Designing an antibody against a Chloroflexota protein

The starting design is an antibody Fv, the paired variable domains of a heavy chain (HC) and a light chain (LC), and the model cannot place it on its target with confidence. That target is a pyridoxamine 5'-phosphate oxidase N-terminal domain-containing protein from Chloroflexota. All structures and binding effects here are predictions, not experimental findings.

Target sequence: MQLDKIEEIVALNNSAVFTTFRRNGAVQMSIVTVGVLNNGVAFTISPGSAKLSNLRRNPRCSLMVSQSDWRDYAVLEGNAQILSPDTTSIEELRLTLREVYRAGSGKEHPDWEEFDQAVKEDRRSAIIVVPEHIYYGNAG

Starting design: VH: DVKLQESGGGLVQPGGSLKLSCAASGFTFNYNLMSWVRQTPEKRLEWVAYIIVLVGSTYYPDTVKGRFTISRDNAKNTLYLQMNSLKEDTAMYYCARATYSPYKGYGLAVWGAGTTVTVSS VL: DIQMTQSPSSLSASLGGKVTITCKASQDTDNELAWYQHKPGKGPRLLIHYASTLHPGIPSRFSGSGSGRDYSFSISNLEPEDIATYYCLQLARGLTFGGGTKLEIK

Structure prediction before any mutation:
């Protein structure tokens, strides 16, 4: 799956609508800040969030990205990969969270040691959505 | 089940180059840390490169930084180590893969049998 | 980098006996520590992960303990198959192995 066009869109607007499924099947939506990493689209979440609970039960999810006018958009459908403090080594998670920051912000953090400590204290998880299907649309 | 098989080792002159391969079978590469680790003639184990497969980032110790390159070909399910400007690099080279459990922890749990690199004039 | 000091470098013990190997880290490793068995001609075999958790399929006569900077690994009821070199590995910051312990059974 090529993400070149998605990366172009995200470079202009890194806010995305993220959807997960609640226990009753209803969609839960939220805004996340995303970056393109390798073959997926990545962001971070805090412990105790509704989207994390939904993903642990059902990793199926979607991301909608669009330029800032939100007229032309892309939707990525796939499954989330969760890297959490409970399941991921400290080294892998620390380095992954740095890469998610770089991808989302487009720059280096001014103090990586301070960043590492903050995300560890917050018990942040990395979410990487690996798309199985991408479609495009417009508002009309 | 899950297997890793290294290849590409051999005898090389100082200053030369070699490219090692690690073919994986029994699983597709997914979201795990993968590493090249070598055993020196003194029987020490040293990491020489690792890649975080999901994000594609690569890491090296100072002893090989700038000379070695780890890479991944997802279509071939193969990990590579390009080694240039070889010098005190004689060792058995292993590829290895981390795994995770529902209880935190793990280490490099899946290893190949290794491939030998000898740097000799 | 975190340095790992593994002791002793070699051991000789009797069948049915017990041995203990230690690793000391230069910094706290937050229990991100594993123990490996290595035999010639094979890749290392994971025995213990997260300081004290027995890897699936490993006999319970292998055990690990410790926290912070100080970790121990023990083999009880020694068998001939236990002749090998044993290594600790920290995974808290980078990947650092201990120097190894060669075990012989007399």
């Amino acid at each position: 799956m090529q993400l070149d066009k998605i990366e172009e869109i995200v470079a202009l607007n890194n806010s995305a609508v993220f959807t997960t499924f609640r226990r009753n099947g209803a969609v839960q939506m939220s805004i996340v800040t995303v970056g393109v990493l390798n073959n997926g689209v990545a962001f971070t979440i805090s412990p105790g969030s509704a989207k994390l609970s939904n993903l642990r039960r059902n990793p199926r999810c979607s991301l909608m990205v669009s330029q800032s006018d939100w007229r032309d958009y892309a939707v990525l459908e796939g499954n989330a990969q969760i890297l959490s403090p409970d399941t991921t080594s400290i080294e892998e998670l620390r380095l992954t969270l740095r890469e998610v920051y770089r991808a989302g912000s487009g720059k280096e953090h001014p103090d990586w040691e301070e960043f590492d400590q903050a995300v560890k204290e917050d018990r942040r998880s990395a979410i990487i959505v690996v798309p199985e299907h991408i479609y495009y649309g417009n508002a009309g | 089940d899950v297997k890793l098989q290294e290849s590409g080792g051999g005898l090389v002159q100082p200053g030369g180059s070699l490219k090692l391969s690690c073919a994986a079978s029994g699983f597709t590469f997914n979201y795990n840390l993968m590493s090249w680790v070598r055993q020196t003639p003194e029987k020490r184990l040293e990491w020489v490169a690792y890649i975080i497969v999901l994000v594609g980032s690569t890491y090296y110790p100072d002893t090989v930084k700038g000379r070695f390159t780890i890479s991944r070909d997802n279509a071939k399910n193969t990990l590579y180590l390009q080694m240039n400007s070889l010098k005190e690099d004689t060792a058995m080279y292993y590829c290895a893969r981390a795994t995770y459990s529902p209880y935190k922890g793990y280490g490099l749990a899946v290893w190949g049998a290794g491939t030998t690199v000898t740097v000799s004039s | 980098d975190i340095q790992m000091t593994q002791s002793p470098s070699s051991l000789s013990a009797s069948l049915g006996g017990k041995v203990t190997i230690t690793c000391k880290a230069s910094q706290d490793t937050d229990n991100e520590l594993a123990w490996y068995q290595h035999k010639p001609g094979k890749g290392p075999r994971l025995l213990i992960h997260y300081a004290s958790t027995l890897h699936p399929g490993i006999p319970s006569r292998f055990s690990g303990s410790g926290s912070g900077r100080d970790y121990s690994f023990s083999i009880s009821n020694l068998e001939p198959e236990d002749i090998a070199t044993y290594y600790c590995l920290q995974l808290a910051r980078g990947l650092t192995f201990g120097g190894g312990t060669k075990l012989e059974i007399k």

Residues are numbered sequentially along each chain, without an antibody numbering scheme. Each step is compared with the working design, the best one so far.

Q: What happens with HC Gly56Ser, in CDR-H2, where the unsettled pose gives the glycine no reliable contacts?

A: The mutation is predicted to impair binding and is dropped. The antibody still has no clear placement, so contacts cannot explain the difference.

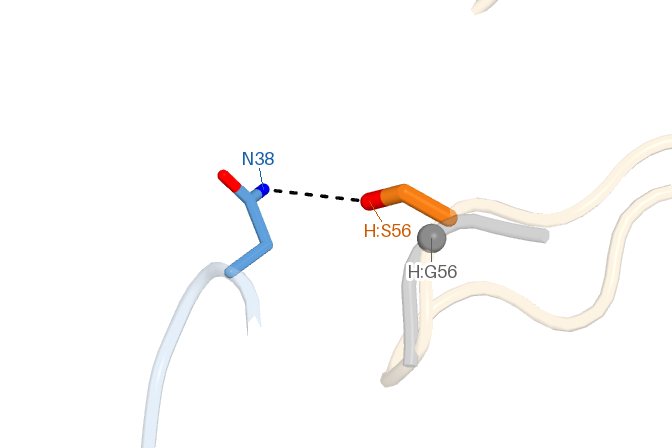
HC Gly56Ser near target Asn38, with the old side chain gray, the new one orange and target residues blue. Only one of the repeated predictions is pictured each time, with dashes for its possible hydrogen bonds; only those that persist from model to model count as bonds in the text.

Q: How does HC Tyr103Gly fare, replacing a CDR-H3 tyrosine that likewise has no known partner?

A: It is predicted to improve binding and enters the working design. The antibody now takes a defined pose, with HC Gly103 just grazing target Asp86. So faint a contact suggests that the gain comes from removing a bulky ring or letting the loop bend more freely.

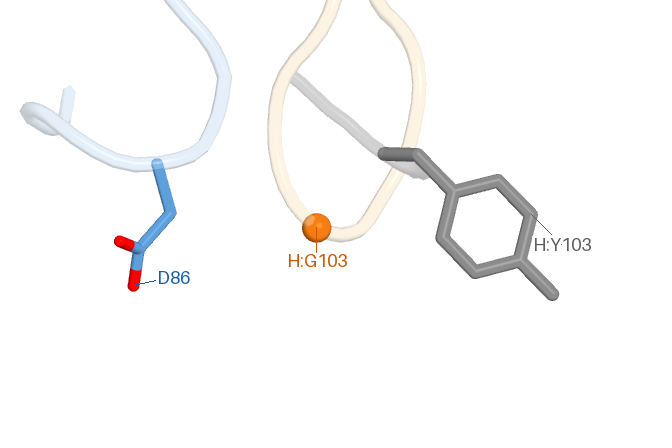
HC Tyr103Gly beside target Asp86.

Q: What about HC Ala98Glu, at a CDR-H3 position with no consistent target contact?

A: This is computed to be highly unfavorable and is discarded. The pose becomes uncertain. A long, charged side chain may disturb the base of the loop, or be repelled by nearby target Glu92.

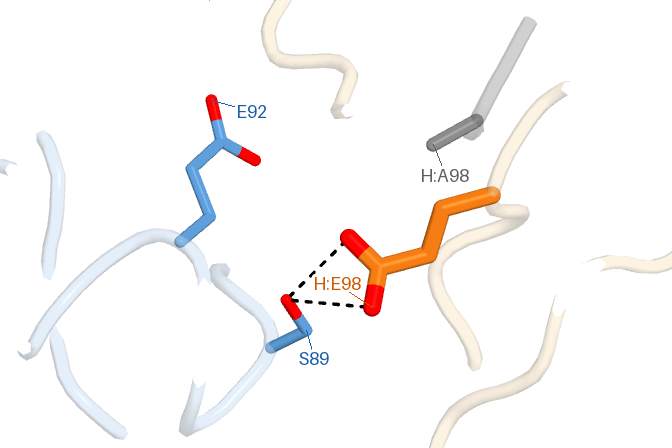
HC Ala98Glu with target Ser89 and Glu92.

Q: Next is HC Tyr100Gln/LC Arg93Met. The CDR-H3 tyrosine lies against target Thr87, Thr88 and Glu92 and hydrogen-bonds to Glu92, while the CDR-L3 arginine sits near target Arg94. What is the effect?

A: The pair comes out ahead in the prediction, and both mutations are kept. HC Gln100 retains the Thr87 contact and the Glu92 hydrogen bond, and LC Met93 brushes target Glu91 and Arg94. HC Asn32 now meets target Glu92 and LC Leu91 forms a backbone-to-backbone hydrogen bond with target Glu91, though HC Tyr31 leaves target Gln81. Relief of repulsion between the two arginines is a plausible reason, but neither mutation is tested alone.

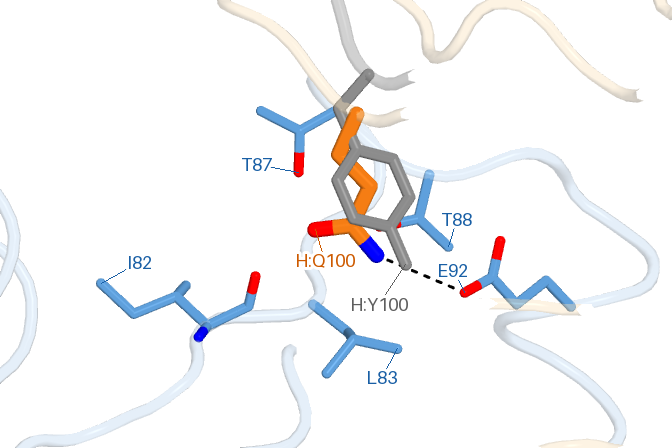
HC Tyr100Gln among target Leu83, Thr87, Thr88 and Glu92.

Q: HC Gly105, in CDR-H3, hydrogen-bonds backbone to backbone with target Thr87. What does HC Gly105Ser do?

A: It is expected to hurt badly, so the glycine stays. The model no longer finds a dependable pose. Serine has the same backbone groups, so the trouble may be a lack of room for a side chain, or a loop shape that only glycine adopts easily.

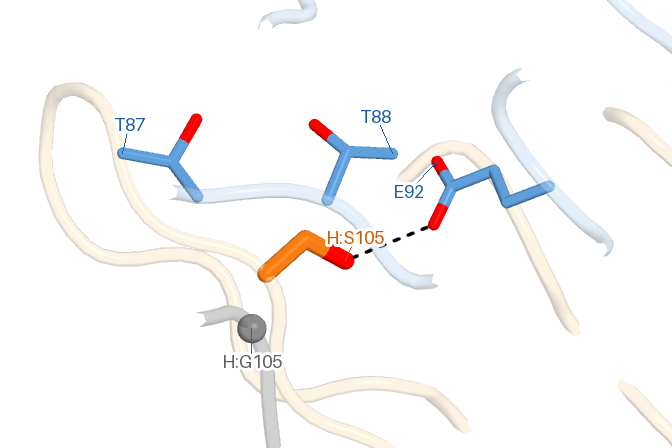
HC Gly105Ser near target Thr87, Thr88 and Glu92.

Q: In CDR-H1, HC Asn32 touches target Glu92, and in CDR-H2, HC Val55 rests on target Leu37 and Glu99. How does HC Asn32His/HC Val55Thr compare?

A: It falls far behind in the prediction and is set aside, with no clear pose remaining. Histidine adds bulk, and threonine brings a hydroxyl to a nonpolar contact with leucine. Either could be responsible.

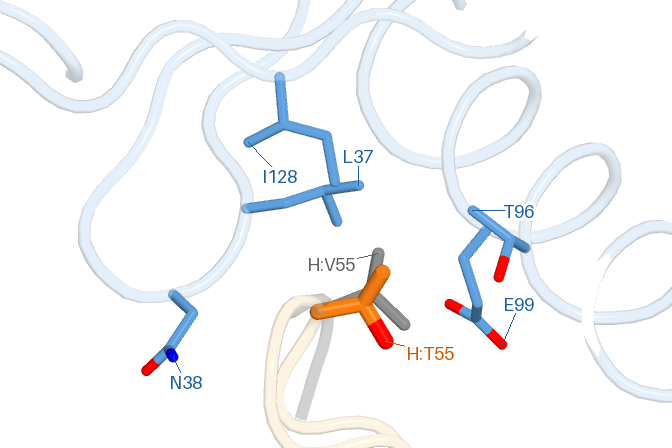
HC Val55Thr with target Leu37, Thr96, Glu99 and Ile128.

Q: HC Gln100 contacts target Thr87 and hydrogen-bonds to target Glu92. What follows from HC Gln100Gly?

A: The mutation is predicted to be severely damaging and is rejected. The placement turns unreliable. Glycine cannot supply those side-chain contacts and may also loosen the loop, which suggests that this position helps anchor the antibody.

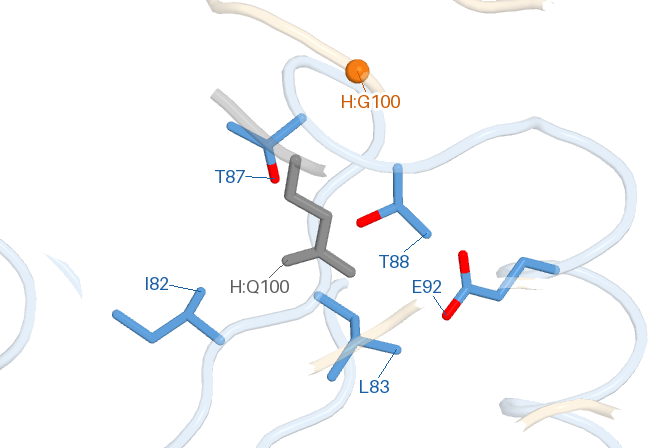
HC Gln100Gly beside target Thr87, Thr88 and Glu92.

Q: HC Val53, in CDR-H2, hydrogen-bonds through its backbone to target Asn38. What is the result of HC Val53Lys?

A: Binding is predicted to be greatly impaired, and the valine remains. No trustworthy pose emerges. Since the original bond uses the backbone, the longer lysine may act indirectly, by changing how the loop sits.

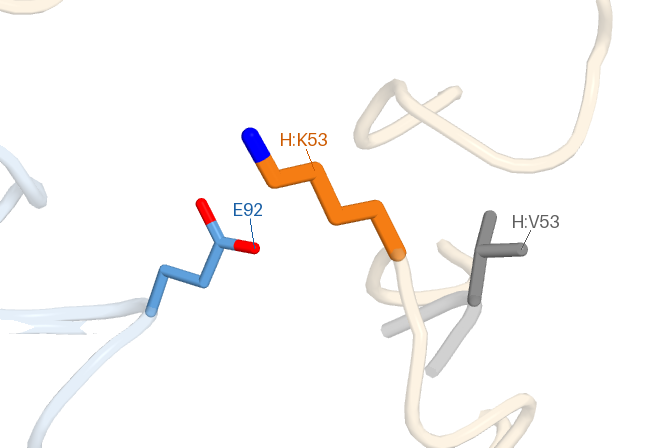
HC Val53Lys with target Glu92.

Q: What about HC Gln100Arg/HC Ser101Thr, replacing the glutamine that meets target Thr87 and Glu92 and a serine that skims target Asp86 and Thr87?

A: The combination is computed to be unfavorable and is not kept. HC Arg100 lies against target Thr87 and Thr88 and forms a salt bridge with Glu92, while HC Thr101 has no lasting contact. HC Tyr31 regains target Gln81, adding a hydrogen bond. However, HC Asn32 loses target Glu92, HC Val55 loses target Glu99, and LC Glu32 loses its hydrogen bond to the target Ile90 backbone. These losses may outweigh the new salt bridge.

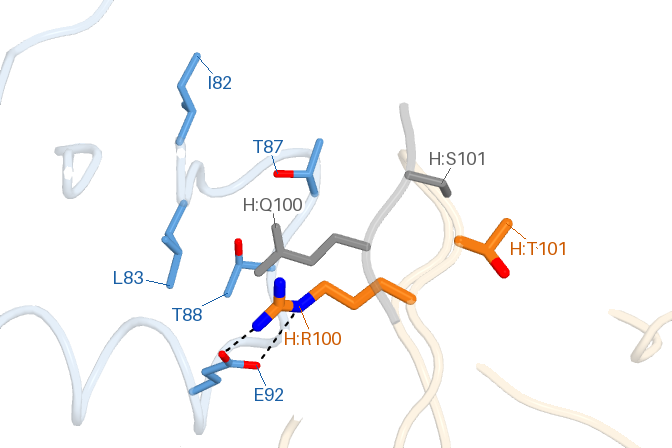
HC Gln100Arg/HC Ser101Thr with target Leu83, Thr87, Thr88 and Glu92.

Q: How does HC Val53Leu fare, at the position whose backbone bonds to target Asn38?

A: It is expected to hurt, and valine is retained. The leucine only grazes Asn38, and the backbone bond passes to HC Leu54. Farther off, HC Asn32 loses its contact with target Glu92, and the hydrogen bonds from HC Gln100 to target Glu92 and LC Leu91 to target Glu91 disappear. Together with the lysine result, this suggests that compact valine holds the loop in place better than longer side chains do.

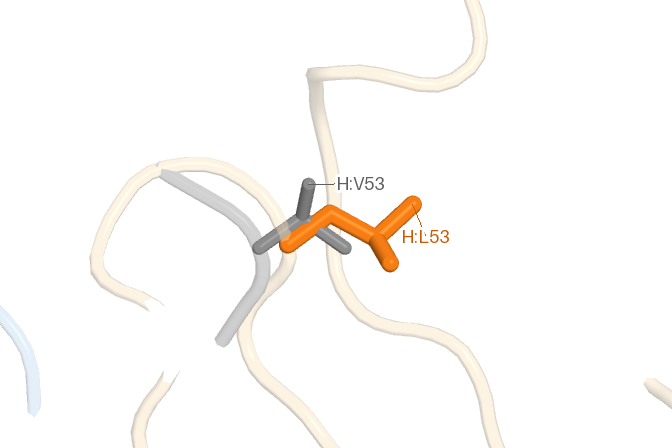
HC Val53Leu, with no target residue close enough to be drawn.

Q: HC Asn30, in CDR-H1, has no regular partner, while HC Ile52, in CDR-H2, sits against target Glu92 and Leu95. What does HC Asn30Asp/HC Ile52Leu do?

A: The pair is predicted to be tolerated, with little difference either way, so the working design stands. HC Asp30 also stays clear of the target. HC Leu52 keeps target Leu95 and trades Glu92 for Thr96, and HC Val53 loses its bond to target Asn38. One nonpolar side chain seems to cover this helix about as well as the other.

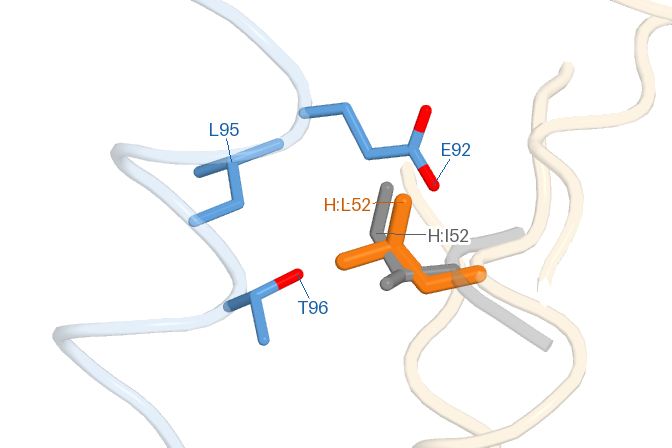
HC Ile52Leu against target Glu92, Leu95 and Thr96.

Q: HC Asn32 and HC Gln100 both meet target Glu92, and the glutamine also touches Thr87. What happens with HC Asn32Phe/HC Gln100Tyr?

A: This is computed to be strongly unfavorable and is dropped, and the pose is no longer clear. Tyrosine fitted at HC position 100 earlier, so suspicion falls on the phenylalanine or on two rings crowding one glutamate, though the step cannot separate these.

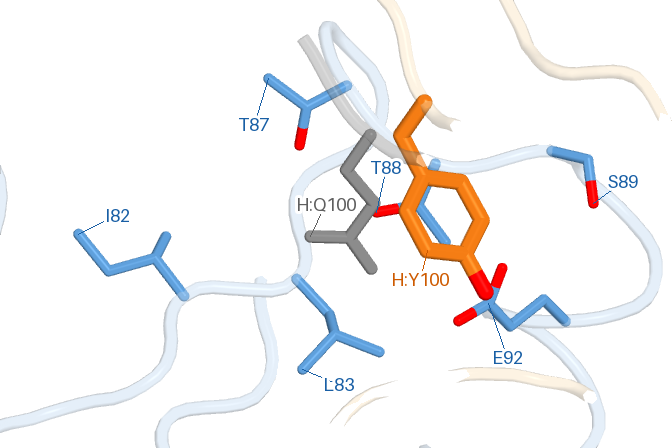
HC Gln100Tyr, laid onto the earlier design's pose, with target Thr87, Thr88, Ser89 and Glu92.

Q: What does HC Gln100Gly/HC Gly105Ser do, changing the side chain that meets target Thr87 and Glu92 along with the glycine whose backbone bonds to Thr87?

A: The variant comes out far behind in the prediction and is discarded. It has no settled placement. Each mutation was already predicted to be very damaging alone, and neither makes up for the other.

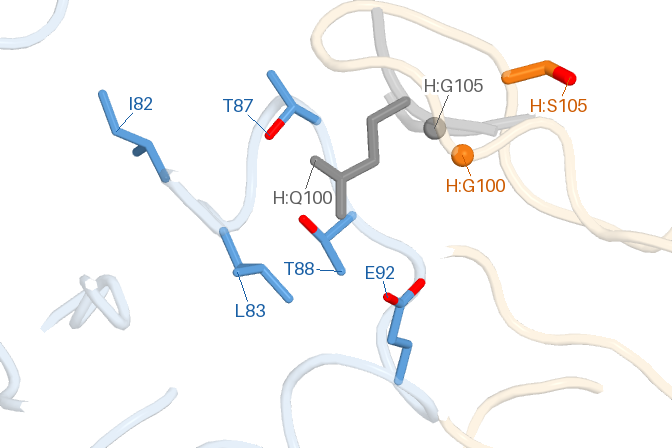
HC Gln100Gly/HC Gly105Ser near target Thr87, Thr88 and Glu92.

Q: HC Leu33, in CDR-H1, presses on target Glu92. LC Glu32, in CDR-L1, touches target Ser89 and Ile90 and hydrogen-bonds to the Ile90 backbone. How does HC Leu33Ile/LC Glu32Tyr compare?

A: The pair is expected to hurt considerably and is not adopted. The model cannot place it reliably. Tyrosine removes a carboxylate suited to accepting a backbone hydrogen bond, and isoleucine branches closer to the main chain than leucine. Either change might spoil the fit.

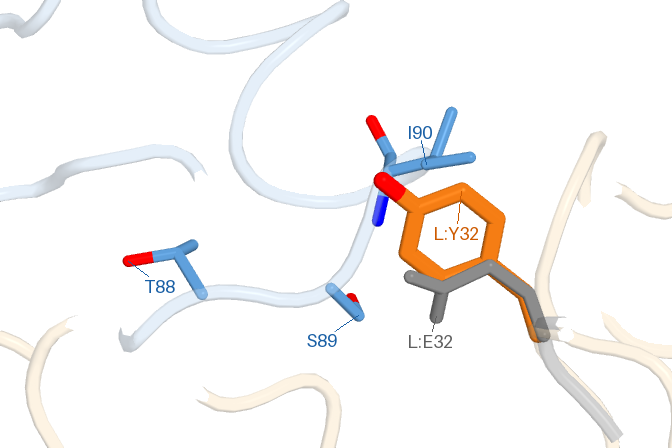
LC Glu32Tyr, laid onto the earlier design's pose, with target Thr88, Ser89 and Ile90.

Q: What about HC Leu33Arg/LC Leu91Phe, replacing the leucine against target Glu92 and the CDR-L3 leucine whose backbone bonds to that of target Glu91?

A: It is predicted to be highly damaging, and both leucines stay. The pose is again uncertain. Arginine could in principle pair with Glu92, but both replacements are larger and may crowd the center of the interface.

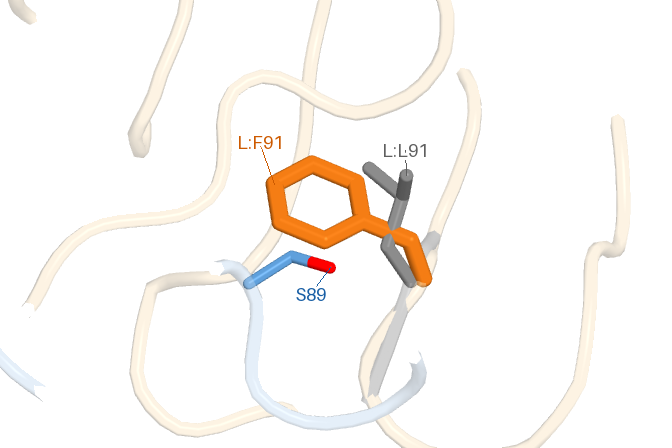
LC Leu91Phe, laid onto the earlier design's pose, beside target Ser89.

Q: HC Gln100 meets target Thr87 and Glu92, and LC Glu32 meets target Ser89 and Ile90, bonding to the latter's backbone. What is the effect of HC Gln100Arg/LC Glu32Asp?

A: The pair is predicted to improve binding greatly and joins the working design. HC Arg100 lies along target Leu83, Thr87 and Thr88 and forms a salt bridge with Glu92. LC Asp32 keeps the glutamate's contacts, including the hydrogen bond. HC Tyr31 gains target Gln81 and Val130, the HC Val53 backbone switches from target Asn38 to Asn39, and HC Asn32 leaves target Glu92. The shorter acid may let the antibody settle closer while the arginine grips Glu92. The same arginine came out behind alongside HC Ser101Thr, so its partner matters, and neither mutation can take sole credit.

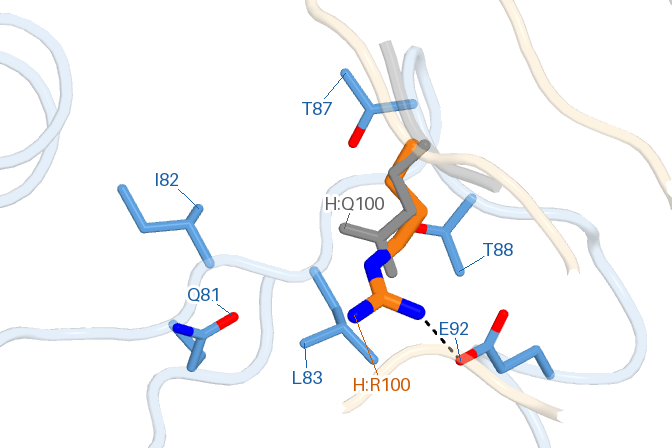
HC Gln100Arg among target Gln81, Leu83, Thr87, Thr88 and Glu92.

That working design is the best overall, carrying HC Tyr100Arg/HC Tyr103Gly/LC Glu32Asp/LC Arg93Met. It comes out far ahead of the start in the prediction, although its modelled interface is only moderately confident.

Final design: VH: DVKLQESGGGLVQPGGSLKLSCAASGFTFNYNLMSWVRQTPEKRLEWVAYIIVLVGSTYYPDTVKGRFTISRDNAKNTLYLQMNSLKEDTAMYYCARATRSPGKGYGLAVWGAGTTVTVSS VL: DIQMTQSPSSLSASLGGKVTITCKASQDTDNDLAWYQHKPGKGPRLLIHYASTLHPGIPSRFSGSGSGRDYSFSISNLEPEDIATYYCLQLAMGLTFGGGTKLEIK

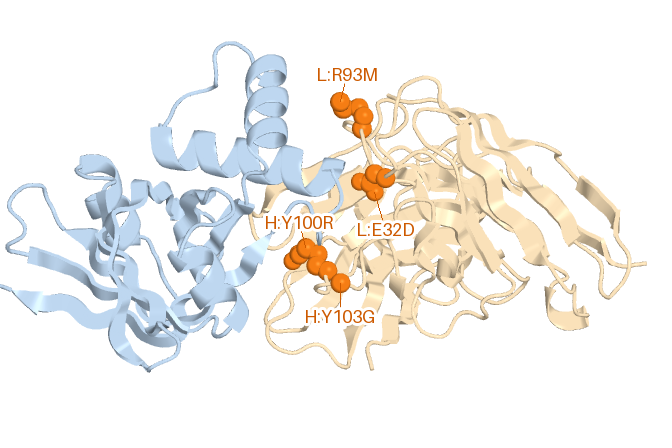
The final complex, with the target pale blue, the antibody pale orange and side chains that differ from the start as orange spheres.

The predictions favor a binder that grips the target's loop and helix from Thr87 to Glu99. HC position 100 wants a long hydrogen-bond donor for target Glu92, and arginine does best when accompanied by LC Asp32. That short acid bonds to the target Ile90 backbone, while LC Asp30 pairs with target Lys120. Neutral LC Met93 suits target Arg94, and the backbones of LC Leu91 and Gly94 hold target Glu91.

Around this core, the modelled interface uses nonpolar and aromatic side chains. HC Leu33 meets target Glu92, HC Tyr50, Ile52 and Tyr59 cover target Leu95, and HC Tyr106 lies along target Thr87 to Ser89. HC Tyr31, Leu54 and Val55 reach the neighboring strands.

The predictions also favor glycine at HC 103 and 105, valine at HC 53 and alanine at HC 98. They argue against serine at HC 56, an acid at HC 98 and removing the side chain at HC 100. Positive charge facing target Arg94, and extra bulk at HC 32, HC 33, LC 32 or LC 91, also look unfavorable, though that evidence comes only from paired mutations.